The nanobody covered a surface built mainly from β-strands, with a neighbouring helix and loops at its margins, on a serine/threonine protein phosphatase from Beggiatoa alba. All structures and outcomes described here were computed, and none was measured.

Target sequence: MYYAIATDSSNIENQDRACVIQRNAETLIIGLADGAGGCSGGAQAAQFVIDAVQQITNEHPSIFLQRLDQQIAQDKTAGETTAIVLQIHKNQLIGASVGDSATWLINGNEVYDLTQQQQRKPLLGSGNATLTAFNHQLTTGFLLIASDGLVKYLSVDTIVKQPIPL

Starting nanobody sequence: QVQLVESGGGLVQAGGSLRLSCAASGSPVSLYSMGWYRQAPGKQREVVATSSISGSTNYADSVKGRFTISRDNDKNTVDLQMNNLKPEDTADYYCRAKTTTRLGIEFFYWGQGTQVTVSS

Computed backbone of the complex, before any changes:
Amino acid sequence: MYYAIATDSSNIENQDRACVIQRNAETLIIGLADGAGGCSGGAQAAQFVIDAVQQITNEHPSIFLQRLDQQIAQDKTAGETTAIVLQIHKNQLIGASVGDSATWLINGNEVYDLTQQQQRKPLLGSGNATLTAFNHQLTTGFLLIASDGLVKYLSVDTIVKQPIPL
Amino acid sequence: QVQLVESGGGLVQAGGSLRLSCAASGSPVSLYSMGWYRQAPGKQREVVATSSISGSTNYADSVKGRFTISRDNDKNTVDLQMNNLKPEDTADYYCRAKTTTRLGIEFFYWGQGTQVTVSS
């Protein structure tokens, strides 16, 4: 089974941040944050997410992001960001998200949007973000994680493909 | 993708020395920014030393002058020489490889760690 991450690296003020963390032989963590535009600290908020994901423990990503929302909100210089955090342990995916970035599982002719129930706003850093938790048992297929909605990235300008160690 | 295995940890008396080694497989260390990190019980993992792809090194203030990071591209290893060890250096030590794609996506690969205990 494989995954790919698609971000918008062509922005003048690149506010997308993504990381992949091979924590150990059985645990993979994926973070994607797309900073909110404007004159605020959107890129700073996105970077705060990616730095914090490196310290995530055994807690569910939704609990992690709820706590992080409050931490970013207390920093008056930081802005807001979308967020997706996935933790894959063996074949079990757990995750949480807010915003308009997406996680799709593609298996043959079936497409399953793991982020379908997510809320676009309030974003992470608002202090009132509505995180949506999800889980899935991985079997076969392809996992796609993309900022700004997947239709834009189906033209494949910014896709990175990597194997998931199972 | 790179796999990392740390070795060389153990029990050492204060003022002593240890050399940690990070053996990499599956990919050359020359393709990565390499680093040594440590985590004491109940604390967050912190940077100890880094070596960039270009060979620039950086050290935490608490270890400057005592610790030295080095690469051996022929053996595919990254070592941490630790001298004048102190009880506060007691921690699990982890090797990390980092690479960034041309699209700005950061990839992090961790070893499983090696324990260092410095007795007084």

Residues are numbered sequentially along each chain, without an antibody numbering scheme. In the starting model, the binder's CDR3 ran alongside a target strand, with E106, F108 and the adjoining framework residue W110 forming backbone hydrogen bonds to target A18, V20 and Q22. Binder I105, F107, F108 and Y109 laid their side chains on and around this strand. Binder T101 and L103 reached target V160 and T158, respectively, and framework R45 made a backbone hydrogen bond to target Q55.

Each step applied substitutions to the binder and compared the result with the working design, the best one up to that point.

## Step 1: Positions 96 and 109

R96→W and Y109→D, both in CDR3, were together predicted to be severely damaging. R96 had grazed target Q54 and Y109 had rested against target Q22, but the variant could not be placed reliably. Removing the tyrosine ring or accommodating a bulky tryptophan could each have been responsible. The starting sequence remained the working design.

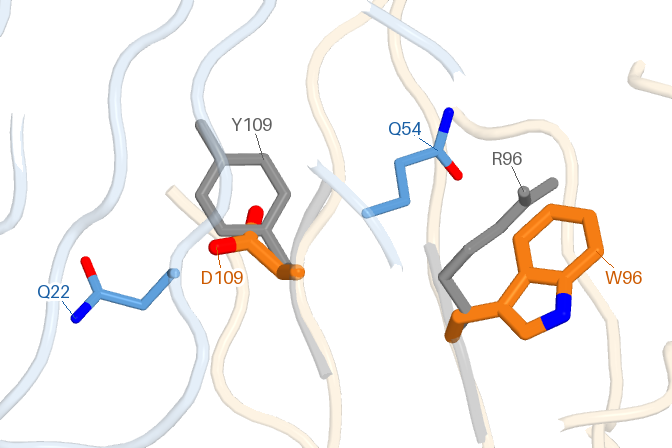
R96→W and Y109→D near target Q22 and Q54, overlaid on the earlier pose, with old side chains gray, new ones orange and target residues blue. Each close-up shows one of several predicted models, with close polar atoms joined by dashes; the text counts only contacts that most of the models share.

## Step 2: Position 31

L31→H, in CDR1, was predicted to be advantageous. Neither leucine nor histidine made a persistent contact with the target, so the interface offered no explanation. H31 was carried forward.

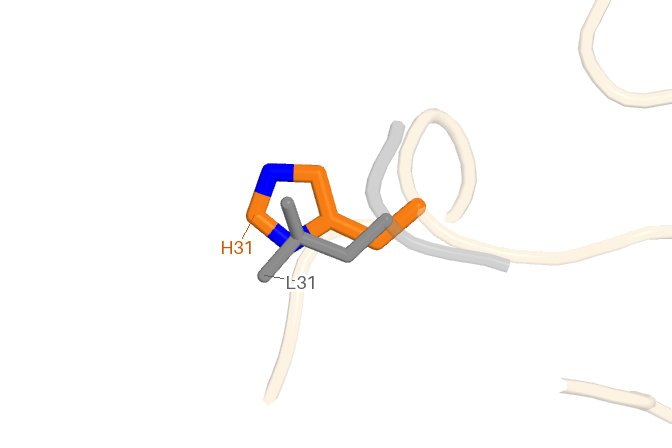
L31→H, with no target residue close enough to be drawn.

## Step 3: Position 107

With F107→I, the nanobody was expected to be a weaker binder. The phenylalanine had lain against target V20 and Q162, whereas the isoleucine variant had no well-defined binding mode. Both residues are hydrophobic, which suggested that the reach or flat face of the ring mattered. F107 was retained.

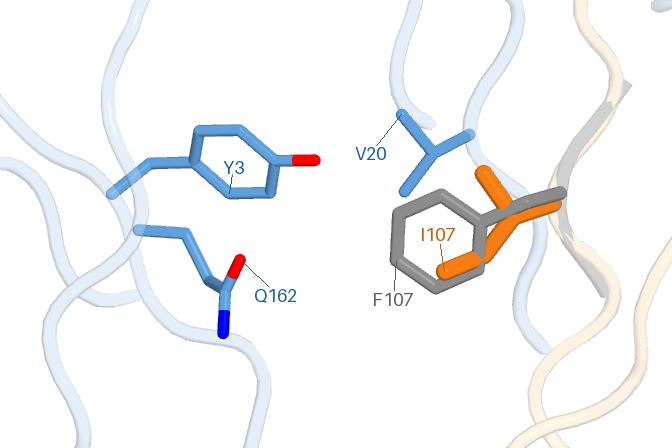
F107→I beside target Y3, V20 and Q162.

## Step 4: Position 104

G104→F was predicted to be highly damaging. The glycine had only brushed target A18, and its replacement left the placement of the binder uncertain. Glycine fits tight spaces and adopts backbone angles that other residues resist, and CDR3 may have needed either property here. The substitution was discarded.

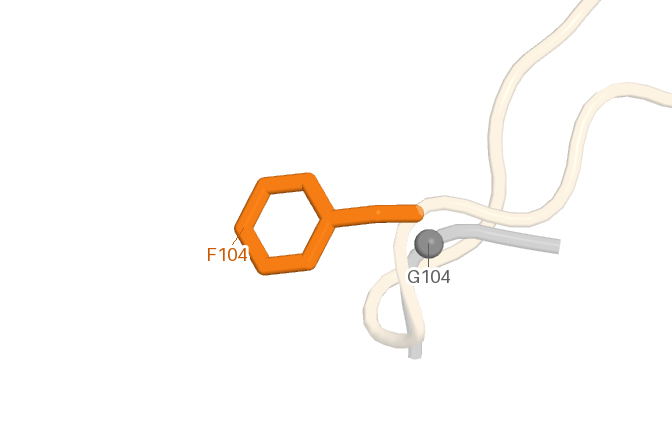
G104→F overlaid on the earlier pose, with no target residue near enough to show.

## Step 5: Positions 101 and 108

T101→D combined with F108→I gave what was expected to be a stronger binder. Position 101 had no stable target contact in either the working design or the variant. I108 preserved the backbone hydrogen bonds to target V20 and Q22 and the packing on I21 and Q54, but lost phenylalanine's contact with C19.

Binder E106 now packed on C19 and hydrogen-bonded to Q54, although it also came close to the like-charged target D51. The smaller residue at 108 may have made room for it, but neither substitution was tested alone. Both entered the working design.

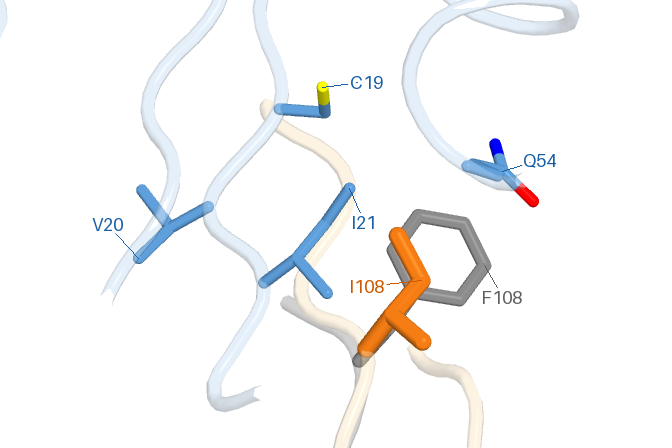
F108→I with target C19, V20, I21 and Q54.

## Step 6: Position 104

For G104→I, the prediction was a much weaker binder. Glycine's marginal contact with target A18 gave way to a model with no dependable pose. Since an aromatic and a branched side chain had both fared badly, the position probably required glycine's small size or flexibility. G104 stayed.

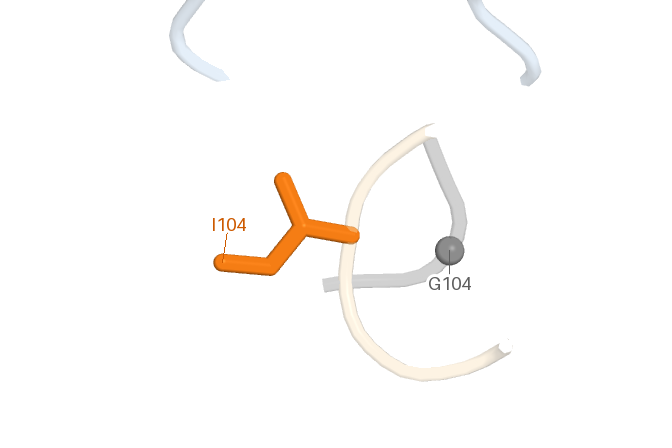
G104→I superimposed on the earlier pose, with no target residue within drawing range.

## Step 7: Positions 98, 103, 106 and 107

The CDR3 substitutions K98→E, L103→Y, E106→V and F107→Y were jointly predicted to be advantageous. Position 98 lost a faint contact with target Q54, while Y103, like the leucine before it, merely skimmed target T7 and S9. Y107 continued to pack on target V20.

V106 kept the backbone hydrogen bonds to target A18 and V20 and the contact with C19. It gave up glutamate's hydrogen bonds to target Q47 and Q54, but also removed the negative charge near D51, and binder R96 gained a hydrogen bond to Q54. Relief of charge repulsion and valine's preference for β-strands were plausible contributions, though the gain could not be assigned to one substitution. All four were carried forward.

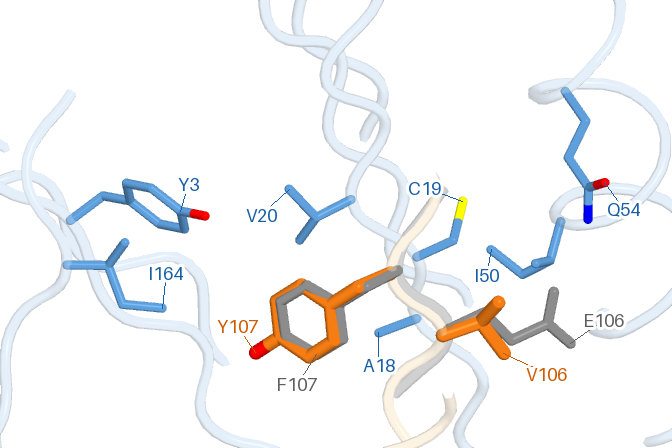
E106→V and F107→Y among target Y3, A18, C19, V20, I50, Q54 and I164.

## Step 8: Position 107

Y107→R was expected to yield a far weaker binder. Tyrosine had covered target V20, and with arginine no convincing complex emerged. A flexible, charged side chain was presumably a poor replacement for a ring on this nonpolar patch. The working design was unchanged.

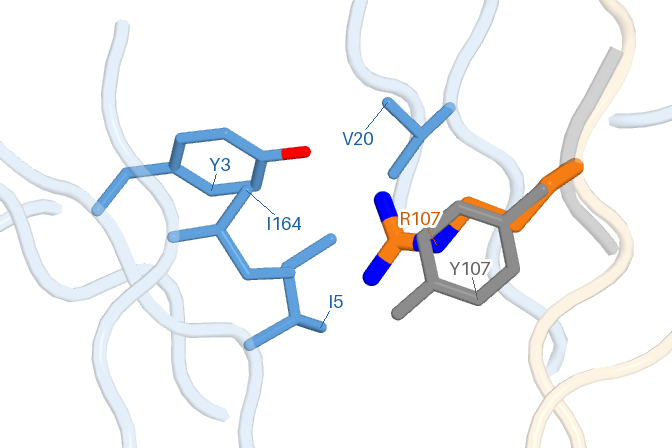
Y107→R overlaid on the earlier pose, near target Y3, I5, V20 and I164.

## Step 9: Positions 96, 106, 107 and 108

Introducing R96→N, V106→N, Y107→I and I108→V at once was predicted to be very damaging. The original residues had supplied a hydrogen bond to target Q54, much of the strand pairing, and packing along target C19, V20 and I21. No trustworthy pose remained. Isoleucine at 107 had already been unfavourable in step 3, but any of the four could have contributed, and none was kept.

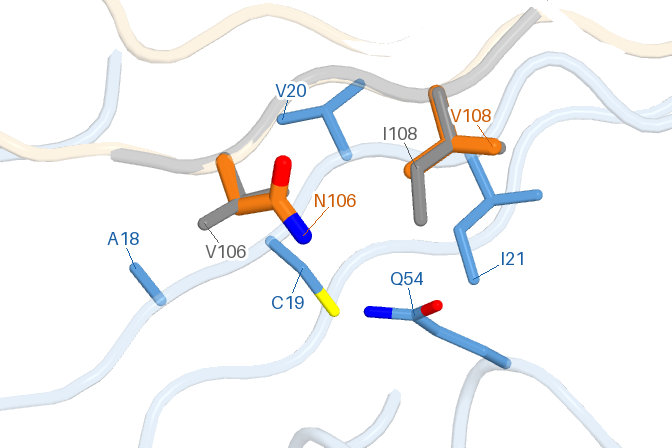
V106→N and I108→V with target A18 through I21 and Q54.

## Step 10: Positions 103 and 107

The variant carrying Y103→K and Y107→H was expected to be a much weaker binder. It adopted a different pose, in which K103 lacked tyrosine's light contact with target T7 and S9. H107 hydrogen-bonded to those two residues instead of packing on target V20. Neither substitution was adopted.

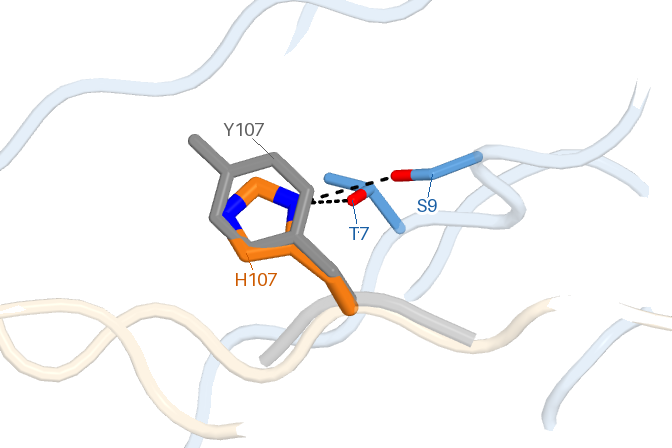
Y107→H beside target T7 and S9, with the old binder laid onto the new pose.

## Step 11: Position 107

On its own, Y107→H was predicted to be severely damaging. The pose again changed, and histidine exchanged the packing on target V20 for hydrogen bonds to T7 and S9. This substitution was therefore sufficient for a loss like that in step 10. The smaller, more polar ring apparently could not hold the site as tyrosine did, and Y107 was kept.

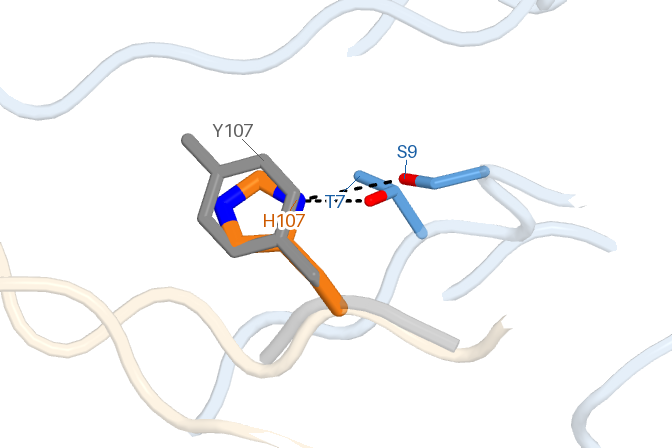
Y107→H alone, shown with target T7 and S9 and the old binder superimposed on the new pose.

## Step 12: Positions 103 and 106

Y103→I with V106→S produced what was expected to be a weaker binder. Position 103 still made only glancing contact with target T7 and S9, and S106 maintained the backbone bonds to A18 and V20 and the contact with C19. Serine offers less nonpolar surface than valine, but the unchanged contacts did not reveal the cause. The pair was set aside.

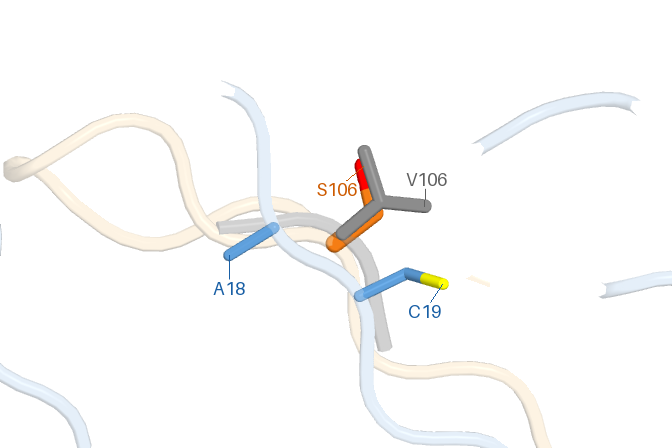
V106→S next to target A18 and C19.

## Step 13: Positions 105 and 106

Together, I105→M and V106→T were predicted to be strongly damaging. M105 still packed on target I5 and A18, and T106 retained valine's backbone bonds and its contact with C19. The contacts thus left the large loss unexplained, although greater flexibility at 105 or added polarity at 106 might have played a part. The working design stood.

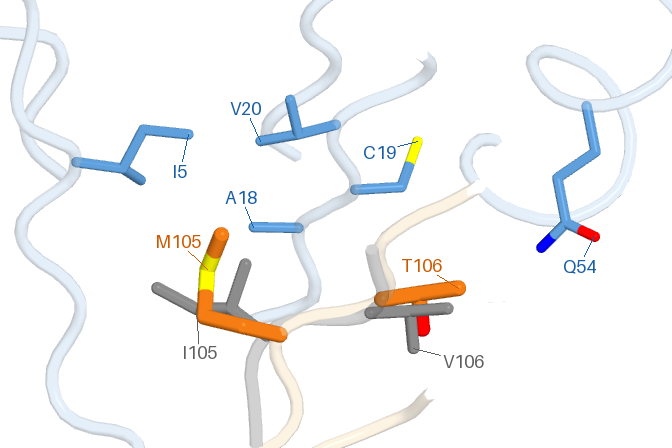
I105→M and V106→T with target I5, A18, C19, V20 and Q54.

## Step 14: Positions 31, 99, 106 and 108

H31→R, T99→R, V106→E and I108→V were collectively predicted to be damaging. Positions 31 and 99 had no lasting target contact before or after. E106 kept the strand pairing and the contact with target C19, while the shorter V108 kept its backbone bonds and target I21 but no longer packed on Q54. That lost contact or the restored charge at 106 may have mattered, but the effects were not separable. All four were dropped.

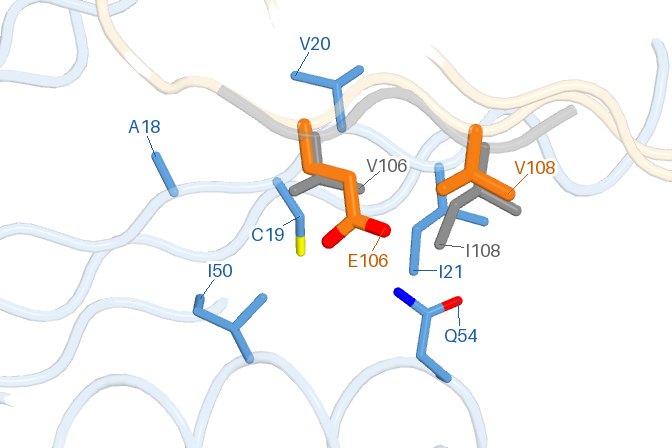
V106→E and I108→V with target A18 through I21, I50 and Q54.

## Step 15: Positions 103 and 106

Y103→L and V106→E, which restored two starting residues, were expected to make a weaker binder. L103 lightly touched target T7 and S9, as tyrosine had, and E106 matched valine's contacts with A18, C19 and V20. The contacts did not explain the loss, but it implied that at least one of Y103 and V106 was useful. Both were retained.

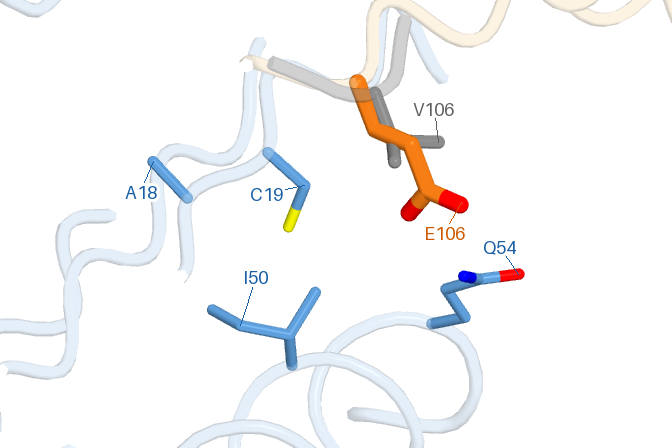
V106→E near target A18, C19, I50 and Q54.

## Step 16: Positions 105 and 109

The pairing of I105→L with Y109→H was predicted to be highly damaging. L105 packed on target I5 and A18 and additionally reached C19, while H109 stayed against Q22, so no lost contact accounted for the result. As in step 13, a β-branched, strand-favouring isoleucine had been removed, but again alongside another substitution. The variant was not taken forward.

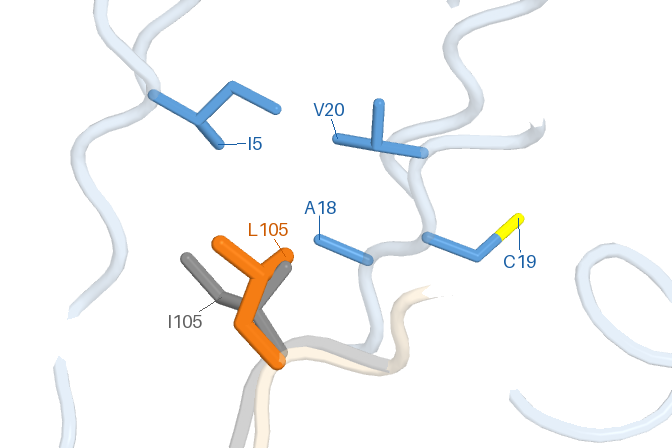
I105→L with target I5, A18, C19 and V20.

## Step 17: Positions 106 and 108

With V106→P and I108→F, the prediction was a far weaker binder. Both positions had paired with the target strand, packing on C19 and on I21 and Q54, respectively, and the variant had no reliable pose. Proline lacks the backbone NH needed for full pairing and was the likelier cause, since F108 had been compatible with this pose earlier. Neither substitution was kept.

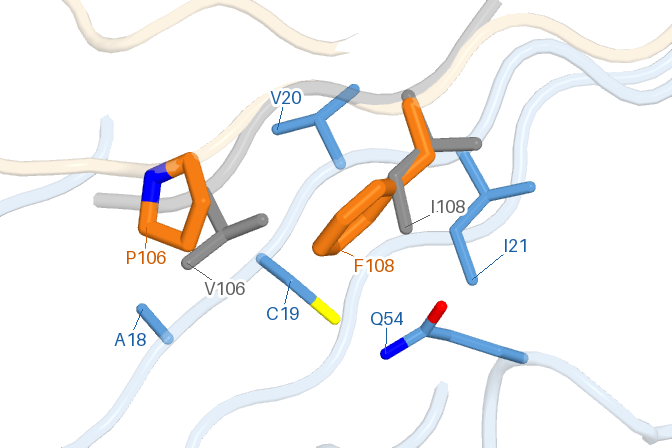
V106→P and I108→F with target A18 through I21 and Q54.

## The final design and the target's preferences

The best design overall came from step 7 and carried L31→H, K98→E, T101→D, L103→Y, E106→V, F107→Y and F108→I. It was expected to be a much stronger binder than the starting nanobody, and its interface was modelled with confidence.

Final nanobody sequence: QVQLVESGGGLVQAGGSLRLSCAASGSPVSHYSMGWYRQAPGKQREVVATSSISGSTNYADSVKGRFTISRDNDKNTVDLQMNNLKPEDTADYYCRAETTDRYGIVYIYWGQGTQVTVSS

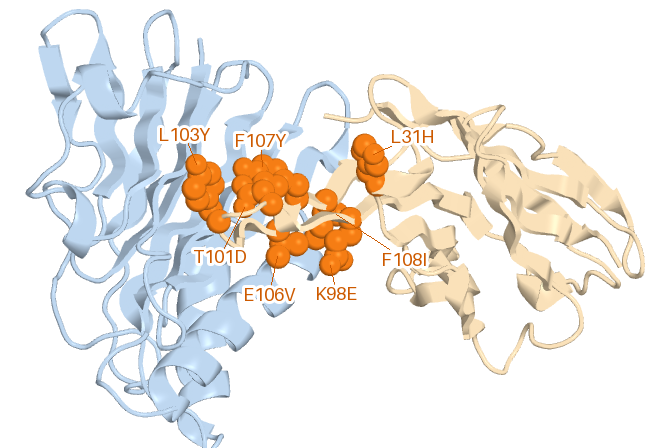
The final complex, with the target pale blue, the binder pale orange and side chains that differ from the start shown as orange spheres.

The predictions favoured a binder that paired with the target strand through backbone hydrogen bonds from positions 106, 108 and 110 to target A18, V20 and Q22. The clearest side-chain preferences were a large aromatic residue, tyrosine or phenylalanine, at 107 over target V20, and glycine at 104.

Evidence for the other positions came from combined substitutions or modelled contacts alone. It favoured β-branched hydrophobic residues along the strand: I105 against target I5 and A18, V106 against C19, and I108 against I21 and Q54. Around this core, binder Y109 and W110 packed on target Q22 and R23, and binder R96 hydrogen-bonded to Q54.

The predictions argued against bulky residues at 104 and against isoleucine, arginine or histidine at 107. Less directly, they disfavoured proline or polar residues at 106, particularly a negative charge near target D51, as well as shortening I108 or replacing I105, even with a similar hydrophobic residue.